Client: The target is a toxin from Pasteurellaceae, or possibly one domain of it. What kind of site does my antibody Fv face?

Target: MYKLSALAHRDFLNILDYTENHFGAAQADSYAASLENTLNTLADSPLIGKKYTDLMGNPIMRFPHQQHMIFYRVRQNDIFVVRILHQQMETKLHITYN

Starting design: VH: QVQLQESGPGLVKPSETLSLTCTVSGFSSSSFNIHWVRQAPGKGLEWLGVIVIGGHANYNTPFTSRLTISVDTSKNQFSLKLSSVTAADTAVYYCARMRDHAFAHWGQGTLVTVSS VL: EIVLTQSPDFQSVTPKEKVTITCRASQSIGKALHWYQQKPDQSPKLLIKHASTLHSGIPSRFSGSGSGTDFTLTINSLEAEDAATYYCQQSQELPLTFGQGTKLEIK

Predicted structure:
Amino acid sequence: MYKLSALAHRDFLNILDYTENHFGAAQADSYAASLENTLNTLADSPLIGKKYTDLMGNPIMRFPHQQHMIFYRVRQNDIFVVRILHQQMETKLHITYN
Amino acid sequence: QVQLQESGPGLVKPSETLSLTCTVSGFSSSSFNIHWVRQAPGKGLEWLGVIVIGGHANYNTPFTSRLTISVDTSKNQFSLKLSSVTAADTAVYYCARMRDHAFAHWGQGTLVTVSS
Amino acid sequence: EIVLTQSPDFQSVTPKEKVTITCRASQSIGKALHWYQQKPDQSPKLLIKHASTLHSGIPSRFSGSGSGTDFTLTINSLEAEDAATYYCQQSQELPLTFGQGTKLEIK
Repeated sequence: MYKLSALAHRDFLNILDYTENHFGAAQADSYAASLENTLNTLADSPLIGKKYTDLMGNPIMRFPHQQHMIFYRVRQNDIFVVRILHQQMETKLHITYN
Repeated sequence: QVQLQESGPGLVKPSETLSLTCTVSGFSSSSFNIHWVRQAPGKGLEWLGVIVIGGHANYNTPFTSRLTISVDTSKNQFSLKLSSVTAADTAVYYCARMRDHAFAHWGQGTLVTVSS
Repeated sequence: EIVLTQSPDFQSVTPKEKVTITCRASQSIGKALHWYQQKPDQSPKLLIKHASTLHSGIPSRFSGSGSGTDFTLTINSLEAEDAATYYCQQSQELPLTFGQGTKLEIK
């Protein structure tokens, strides 16, 4: 099972709003279903993501889903999704952080 | 309800490629994660790697140059190829599905012997 | 890579006795430790997940405890069918690793 942070929940909703506005409701529904499937896969096998360090130096995992990057922590019985960011945003963070 | 079954040749010659298939059956699999684990005769269990939705794979370090794990989602089939085999690769090979961070489902295993 | 060391390597046991198997991790793994039973010519079977959570369908005579580096599998009243090899496995980091196994035989 997976849990969303408040920010990740907002990220999820913003992704769906953007997709619906630009590509229609059917595409938004399809993306929502595929993203949920990926989140469930991560909850079952959380170590398939790559290790990452956030800006505060805390360990975190990342896993790509289409145009977005899922950032999450592994917990005892679930995963905690911290953020779901567009991959271009993640690239800028890497450049700035390095 | 999820069932896993390994298949492939039982005998492989040294220096050749070992090729196995794991066929997954059961209703509505919402999670595609297949791990490969092997067990040399009389020995313990060794994790080889994993593949998930989208074809993302992770490999155990000693195998990164020789091992390929792939998936054909249209057939619910997962494949393992191990190149340049030696007698040390003789083992029972399992595919397994992880649930809640643990291996809840295992195939029956298939013995592969590497011999001239 | 996290090394898991089980103790003992094997043990002859009498039915109805309490059996304890230990697993020590080379570094802290929290509760990311799981226990499997393997009978001859069979696939491993999940017994305990997350150090202490009994898997569905597993008899209550099996229990697990521990966190960090030291873990224990306990069989409170051994039955003849419990003769098997037992493995611990960590899921804290890749590569996933197993202990070397503990073989239980019936006296």

Consultant: The site centres on the end of a helix and the short helical turn after it, flanked by strands and a loop. All structures and binding effects here are computed predictions, not laboratory measurements. Numbering runs sequentially along each chain, and binder residues are marked VH or VL.

At the start, the target's Asp44 forms hydrogen bonds with VH Ser31 and the backbones of VH Asp100 and VH His101. The target's Ser45 bonds with VH Asn33 and VH His35, while its Leu47 and Ile48 offer a nonpolar surface. VL His50 reaches the target's Gln76 and Asn77, and VL Glu93 forms a salt bridge with its Lys51. Each round is compared with the reference, the best design so far.

Client: What does VH Ser30→Asn do?

Consultant: It ranks about the same, so the starting design remains the reference. In CDR-H1, serine grazes the target's Asn37 and Thr41, while asparagine grazes only Asn37. Swapping small polar groups at the rim probably matters little.

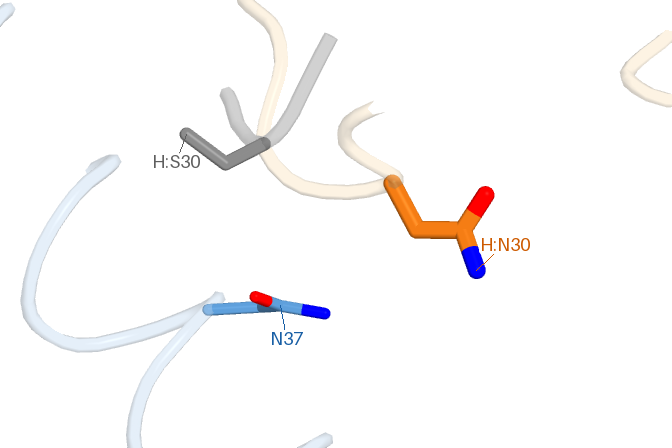
VH Ser30→Asn beside target Asn37, with the old binder laid onto the new pose, the old side chain gray, the new one orange and the target residue blue. Dashes in these pictures mark polar contacts in a single prediction; the text follows the consensus of the predictions, so the two can differ.

Client: And VH Val50→Thr, in CDR-H2?

Consultant: That ranks worse. Valine rests against the target's Ile48, whereas the variant cannot be placed reliably on the target. Threonine has nearly the same shape but trades a methyl for a hydroxyl, which may suit that nonpolar neighbour poorly.

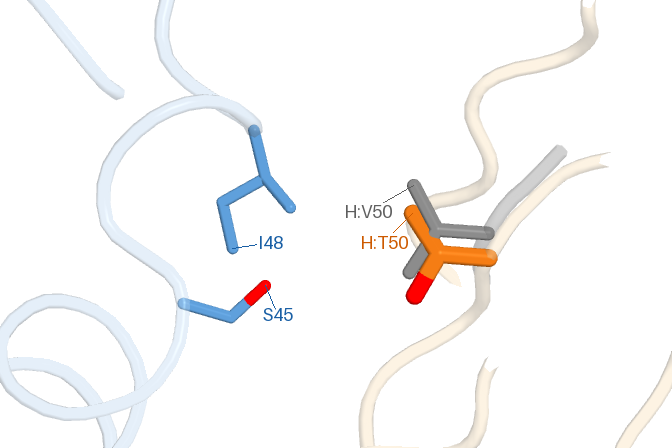
VH Val50→Thr with target Ser45 and Ile48.

Client: How does VH Val52→Leu fare?

Consultant: It ranks lower. This CDR-H2 valine fits against the target's Thr41 and Ile48; with leucine, the pose is too uncertain to read contacts from. Both are hydrophobic, so the likely difficulty is leucine's extra length and different branching.

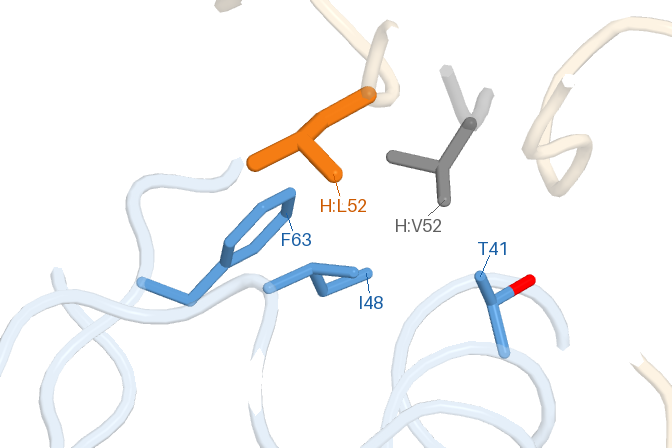
VH Val52→Leu with target Thr41, Ile48 and Phe63.

Client: What about VH Met98→Lys, in CDR-H3?

Consultant: The replacement ranks worse. Methionine lies across the target's Asp44 and Ser45. Lysine could in principle pair with the aspartate, but no dependable pose supports that. Its charge may be costly to bury where methionine sits.

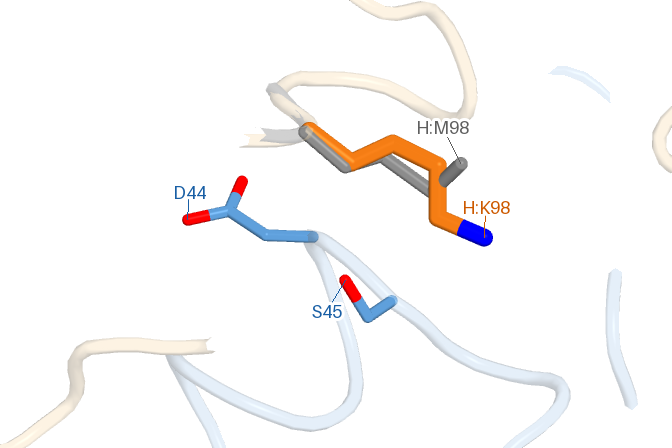
VH Met98→Lys with target Asp44 and Ser45, the variant laid onto the earlier design's pose.

Client: And VH Met98→Leu?

Consultant: Leucine also ranks lower, and the model cannot settle on a complex. Being nonpolar is evidently not enough. A branched side chain may fail to follow the target's Asp44 and Ser45 as flexible methionine does.

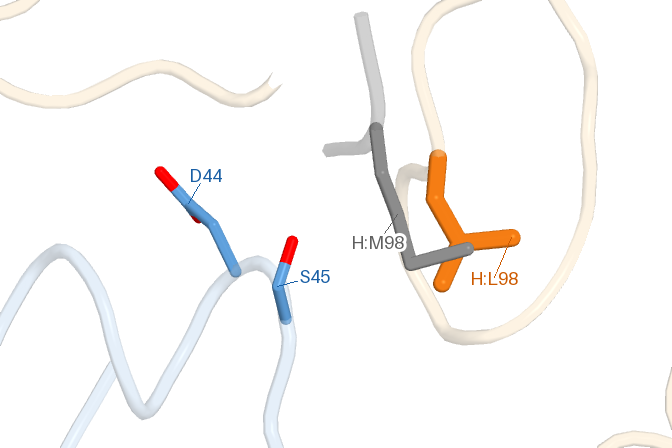
VH Met98→Leu beside target Asp44 and Ser45.

Client: What happens with VH Asp100→Phe?

Consultant: The design ranks worse. This CDR-H3 aspartate bonds through its backbone to the target's Asp44, and the variant's placement is uncertain. Phenylalanine has the same backbone groups, but its bulky ring may keep the loop from approaching closely.

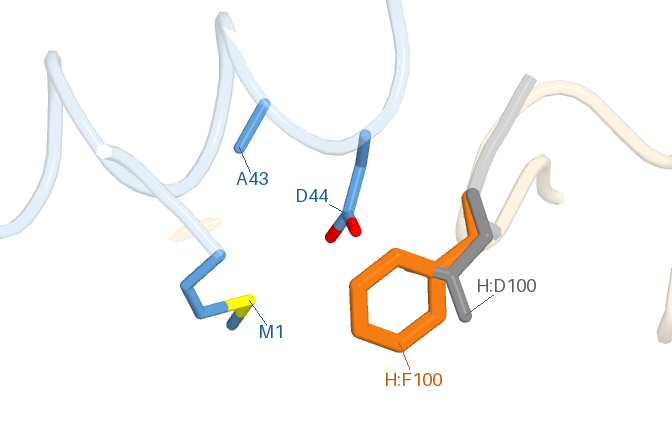
VH Asp100→Phe with target Met1, Ala43 and Asp44.

Client: How about VL Leu96→Asp, in CDR-L3?

Consultant: It ranks lower. Leucine only brushes the target's Leu47, yet the variant has no trustworthy pose. A carboxylate is probably unwelcome beside that nonpolar residue. This position also commonly lies where VL meets VH, so the effect could be indirect.

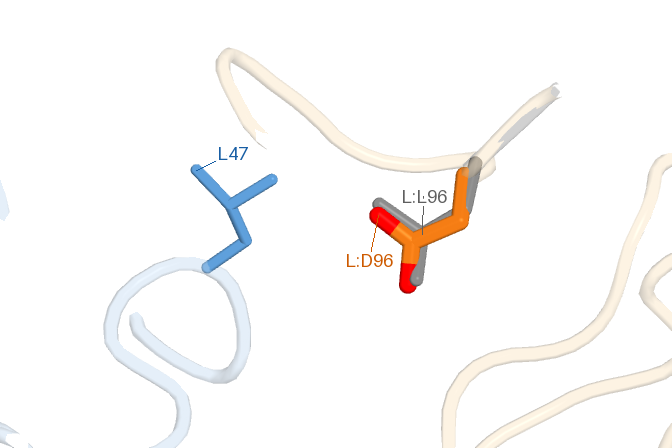
VL Leu96→Asp with target Leu47, the variant laid onto the earlier design's pose.

Client: What does VH Met98→Gln give?

Consultant: A worse ranking, so the reference is still the starting design. Glutamine is unbranched and close to methionine in length, but no clear pose shows it taking over the contact with the target's Asp44 and Ser45. Taken with lysine and leucine, this suggests that both slender shape and nonpolar character matter.

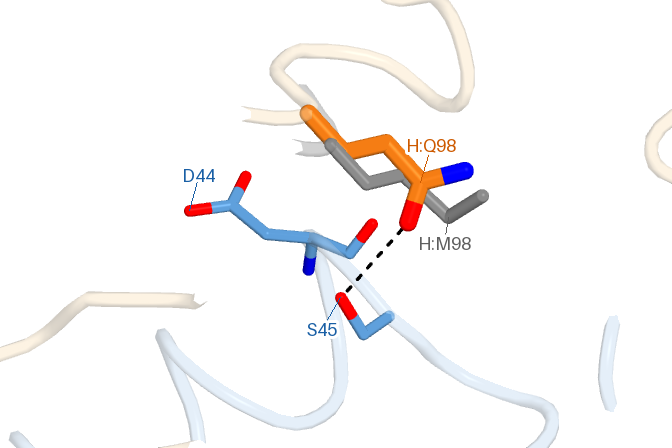
VH Met98→Gln next to target Asp44 and Ser45.

Client: And VH Gly54→Ser, in CDR-H2?

Consultant: This ranks better and becomes the reference. Glycine has no consistent target contact, while serine lightly meets the target's Phe63. Elsewhere, VH Asn58 now leans on the target's Ile48, and VH Asn33 loses its hydrogen bond to the target's Ser45. Serine's own contact seems too light to explain the gain; it may instead restrict the loop to a shape that fits better.

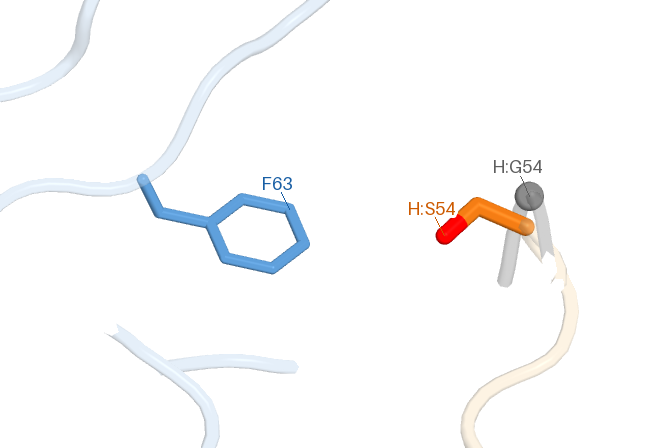
VH Gly54→Ser beside target Phe63.

Client: With that carried forward, what does VH Asn33→Thr do?

Consultant: It ranks far worse. Even without its hydrogen bond, this CDR-H1 asparagine sits against the target's Ser45, and the variant yields no reliable complex. Threonine branches close to the backbone and may lack the reach and shape for that space.

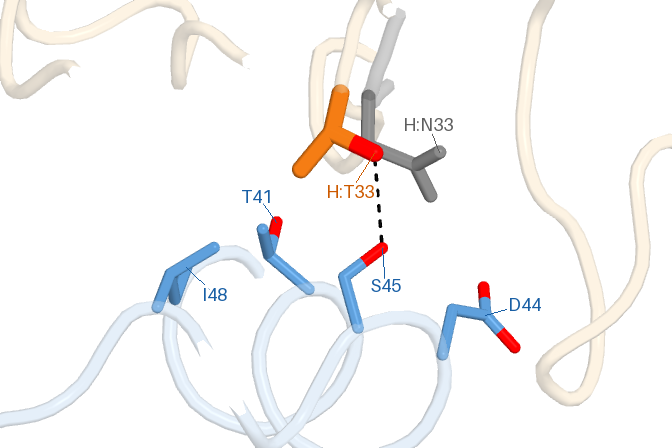
VH Asn33→Thr with target Thr41, Asp44, Ser45 and Ile48.

Client: How does VH Ile53→Glu compare?

Consultant: It ranks higher and joins VH Ser54 in the reference. Neither residue makes a stable target contact from this CDR-H2 position in this round, so the contacts do not explain the result. Possibly a charged group suits an exposed spot better than a hydrophobic one.

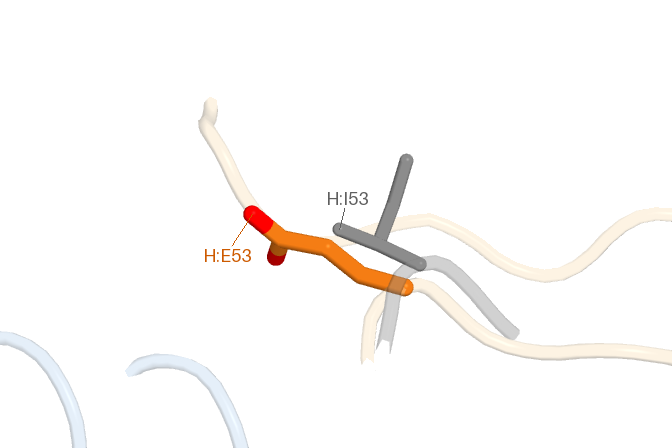
VH Ile53→Glu, with no target residue close enough to be drawn.

Client: What about VH Val50→Tyr?

Consultant: That ranks far lower. In the current reference, valine just skims the target's Ser45 and Ile48; with tyrosine, the pose is unresolved. The ring probably needs more room than there is. Alongside threonine's result, this points to a small, nonpolar side chain.

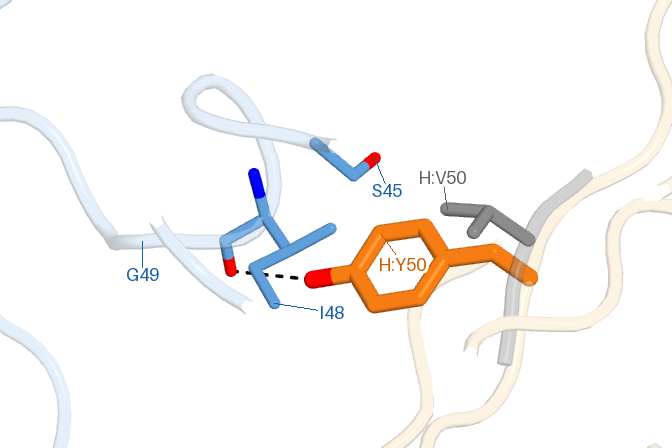
VH Val50→Tyr with target Ser45, Ile48 and Gly49.

Client: And VH His35→Pro?

Consultant: Proline ranks far worse. Histidine, at the end of CDR-H1, forms a hydrogen bond with the target's Ser45, while the variant cannot be positioned with confidence. Proline's side chain cannot make that bond, and it may also distort the supporting strand. This round does not separate those effects.

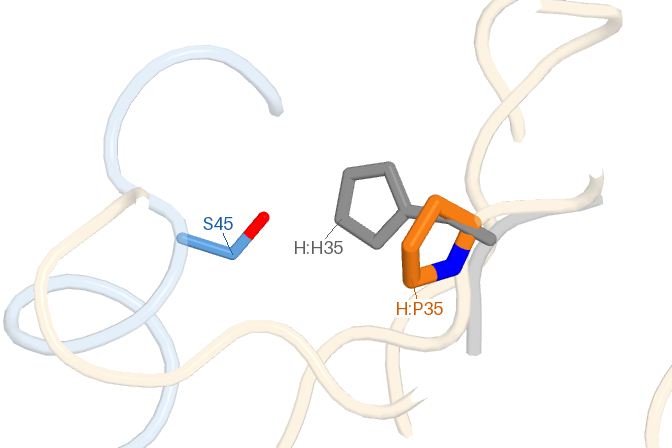
VH His35→Pro with target Ser45, the variant laid onto the earlier design's pose.

Client: What comes of VH Ser31→Lys, in CDR-H1?

Consultant: It ranks far lower. Serine now lies against the target's Asn37, and lysine reaches both Asn37 and Asn40, so the contacts alone do not account for the drop. A long, charged chain may be awkward so close to the helix. Touching more of the target need not improve predicted binding.

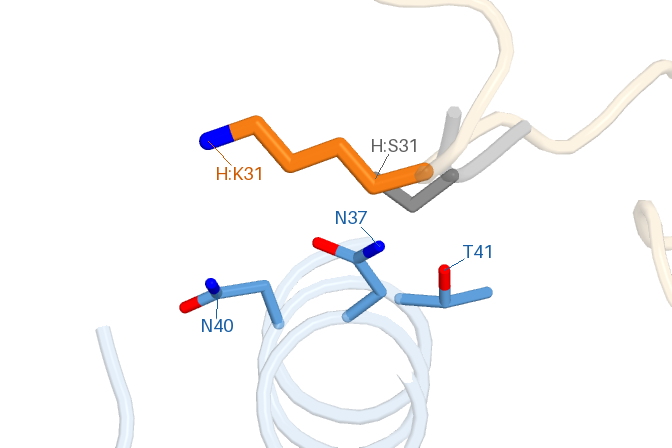
VH Ser31→Lys with target Asn37, Asn40 and Thr41.

Client: How does VH Asp100→Ser fare?

Consultant: It ranks far better and becomes the reference. Serine keeps the backbone hydrogen bond to the target's Asp44 and adds contact with its Asn77. Next door, VH His101 now presses against both of those residues and gains a hydrogen bond to the backbone of the target's Gln76.

Removing a negative charge near the target's Asp44 plausibly relieves repulsion. Phenylalanine also removes that charge yet ranks worse, albeit in an earlier background, so serine's small size or polarity probably matters too.

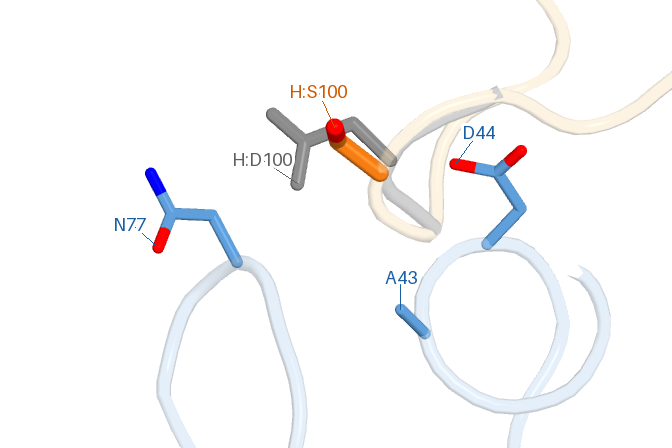
VH Asp100→Ser with target Ala43, Asp44 and Asn77.

Client: What does VH Ser30→Asn do on this reference?

Consultant: The ranking is essentially unchanged, and serine stays. Either residue makes only glancing contact with the target's Asn37, again suggesting a peripheral position.

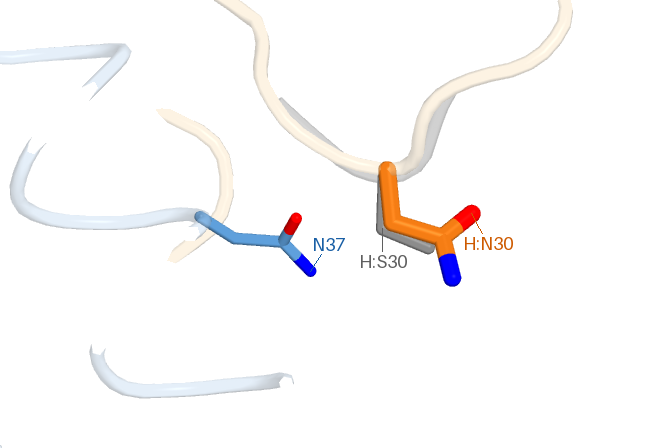
VH Ser30→Asn next to target Asn37.

Client: Which design ranks highest overall?

Consultant: The one carrying VH Gly54→Ser, VH Ile53→Glu and VH Asp100→Ser. It ranks far better than the start, and its interface is predicted with confidence. In this complex, VH Glu53 does form a hydrogen bond with the target's Thr41, although its own round shows no such contact, and VH Arg99 forms a salt bridge with the target's Asp44.

Final design: VH: QVQLQESGPGLVKPSETLSLTCTVSGFSSSSFNIHWVRQAPGKGLEWLGVIVESGHANYNTPFTSRLTISVDTSKNQFSLKLSSVTAADTAVYYCARMRSHAFAHWGQGTLVTVSS VL: EIVLTQSPDFQSVTPKEKVTITCRASQSIGKALHWYQQKPDQSPKLLIKHASTLHSGIPSRFSGSGSGTDFTLTINSLEAEDAATYYCQQSQELPLTFGQGTKLEIK

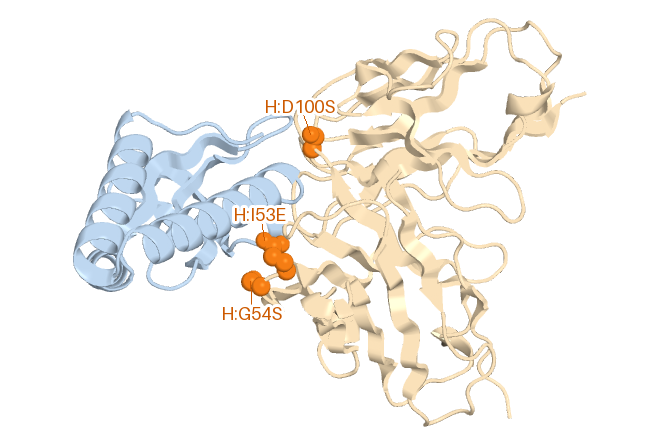
The whole final complex, with the target pale blue, the binder pale orange and the side chains that differ from the start as orange spheres.

Client: So what does this target want from a binder?

Consultant: The predictions favor a close fit around the target's Asp44 and Ser45: a slender, nonpolar methionine at VH 98, asparagine at VH 33 and a hydrogen-bonding histidine at VH 35. They favor a small, neutral serine at VH 100, with VH His101 spanning from the target's Ala43 and Asp44 to its Gln76–Asp78 loop, which VL Lys31 and VL His50 also meet.

Near the target's Leu47 and Ile48, they favor compact valines at VH 50 and VH 52, and leucine over aspartate at VL 96. VL Leu94, VH His56 and VH Asn58 also cover that patch, though no replacement tests them. Along the helix, VH Ser31 and VH Glu53 supply hydrogen bonds, and serine is preferred to glycine at VH 54, while VH 30 accepts serine or asparagine.

The predictions argue against extra bulk at VH 50 or VH 52, threonine at VH 33 or VH 50, proline at VH 35, lysine at VH 31, a branched or polar side chain at VH 98, and aspartate or a large ring at VH 100.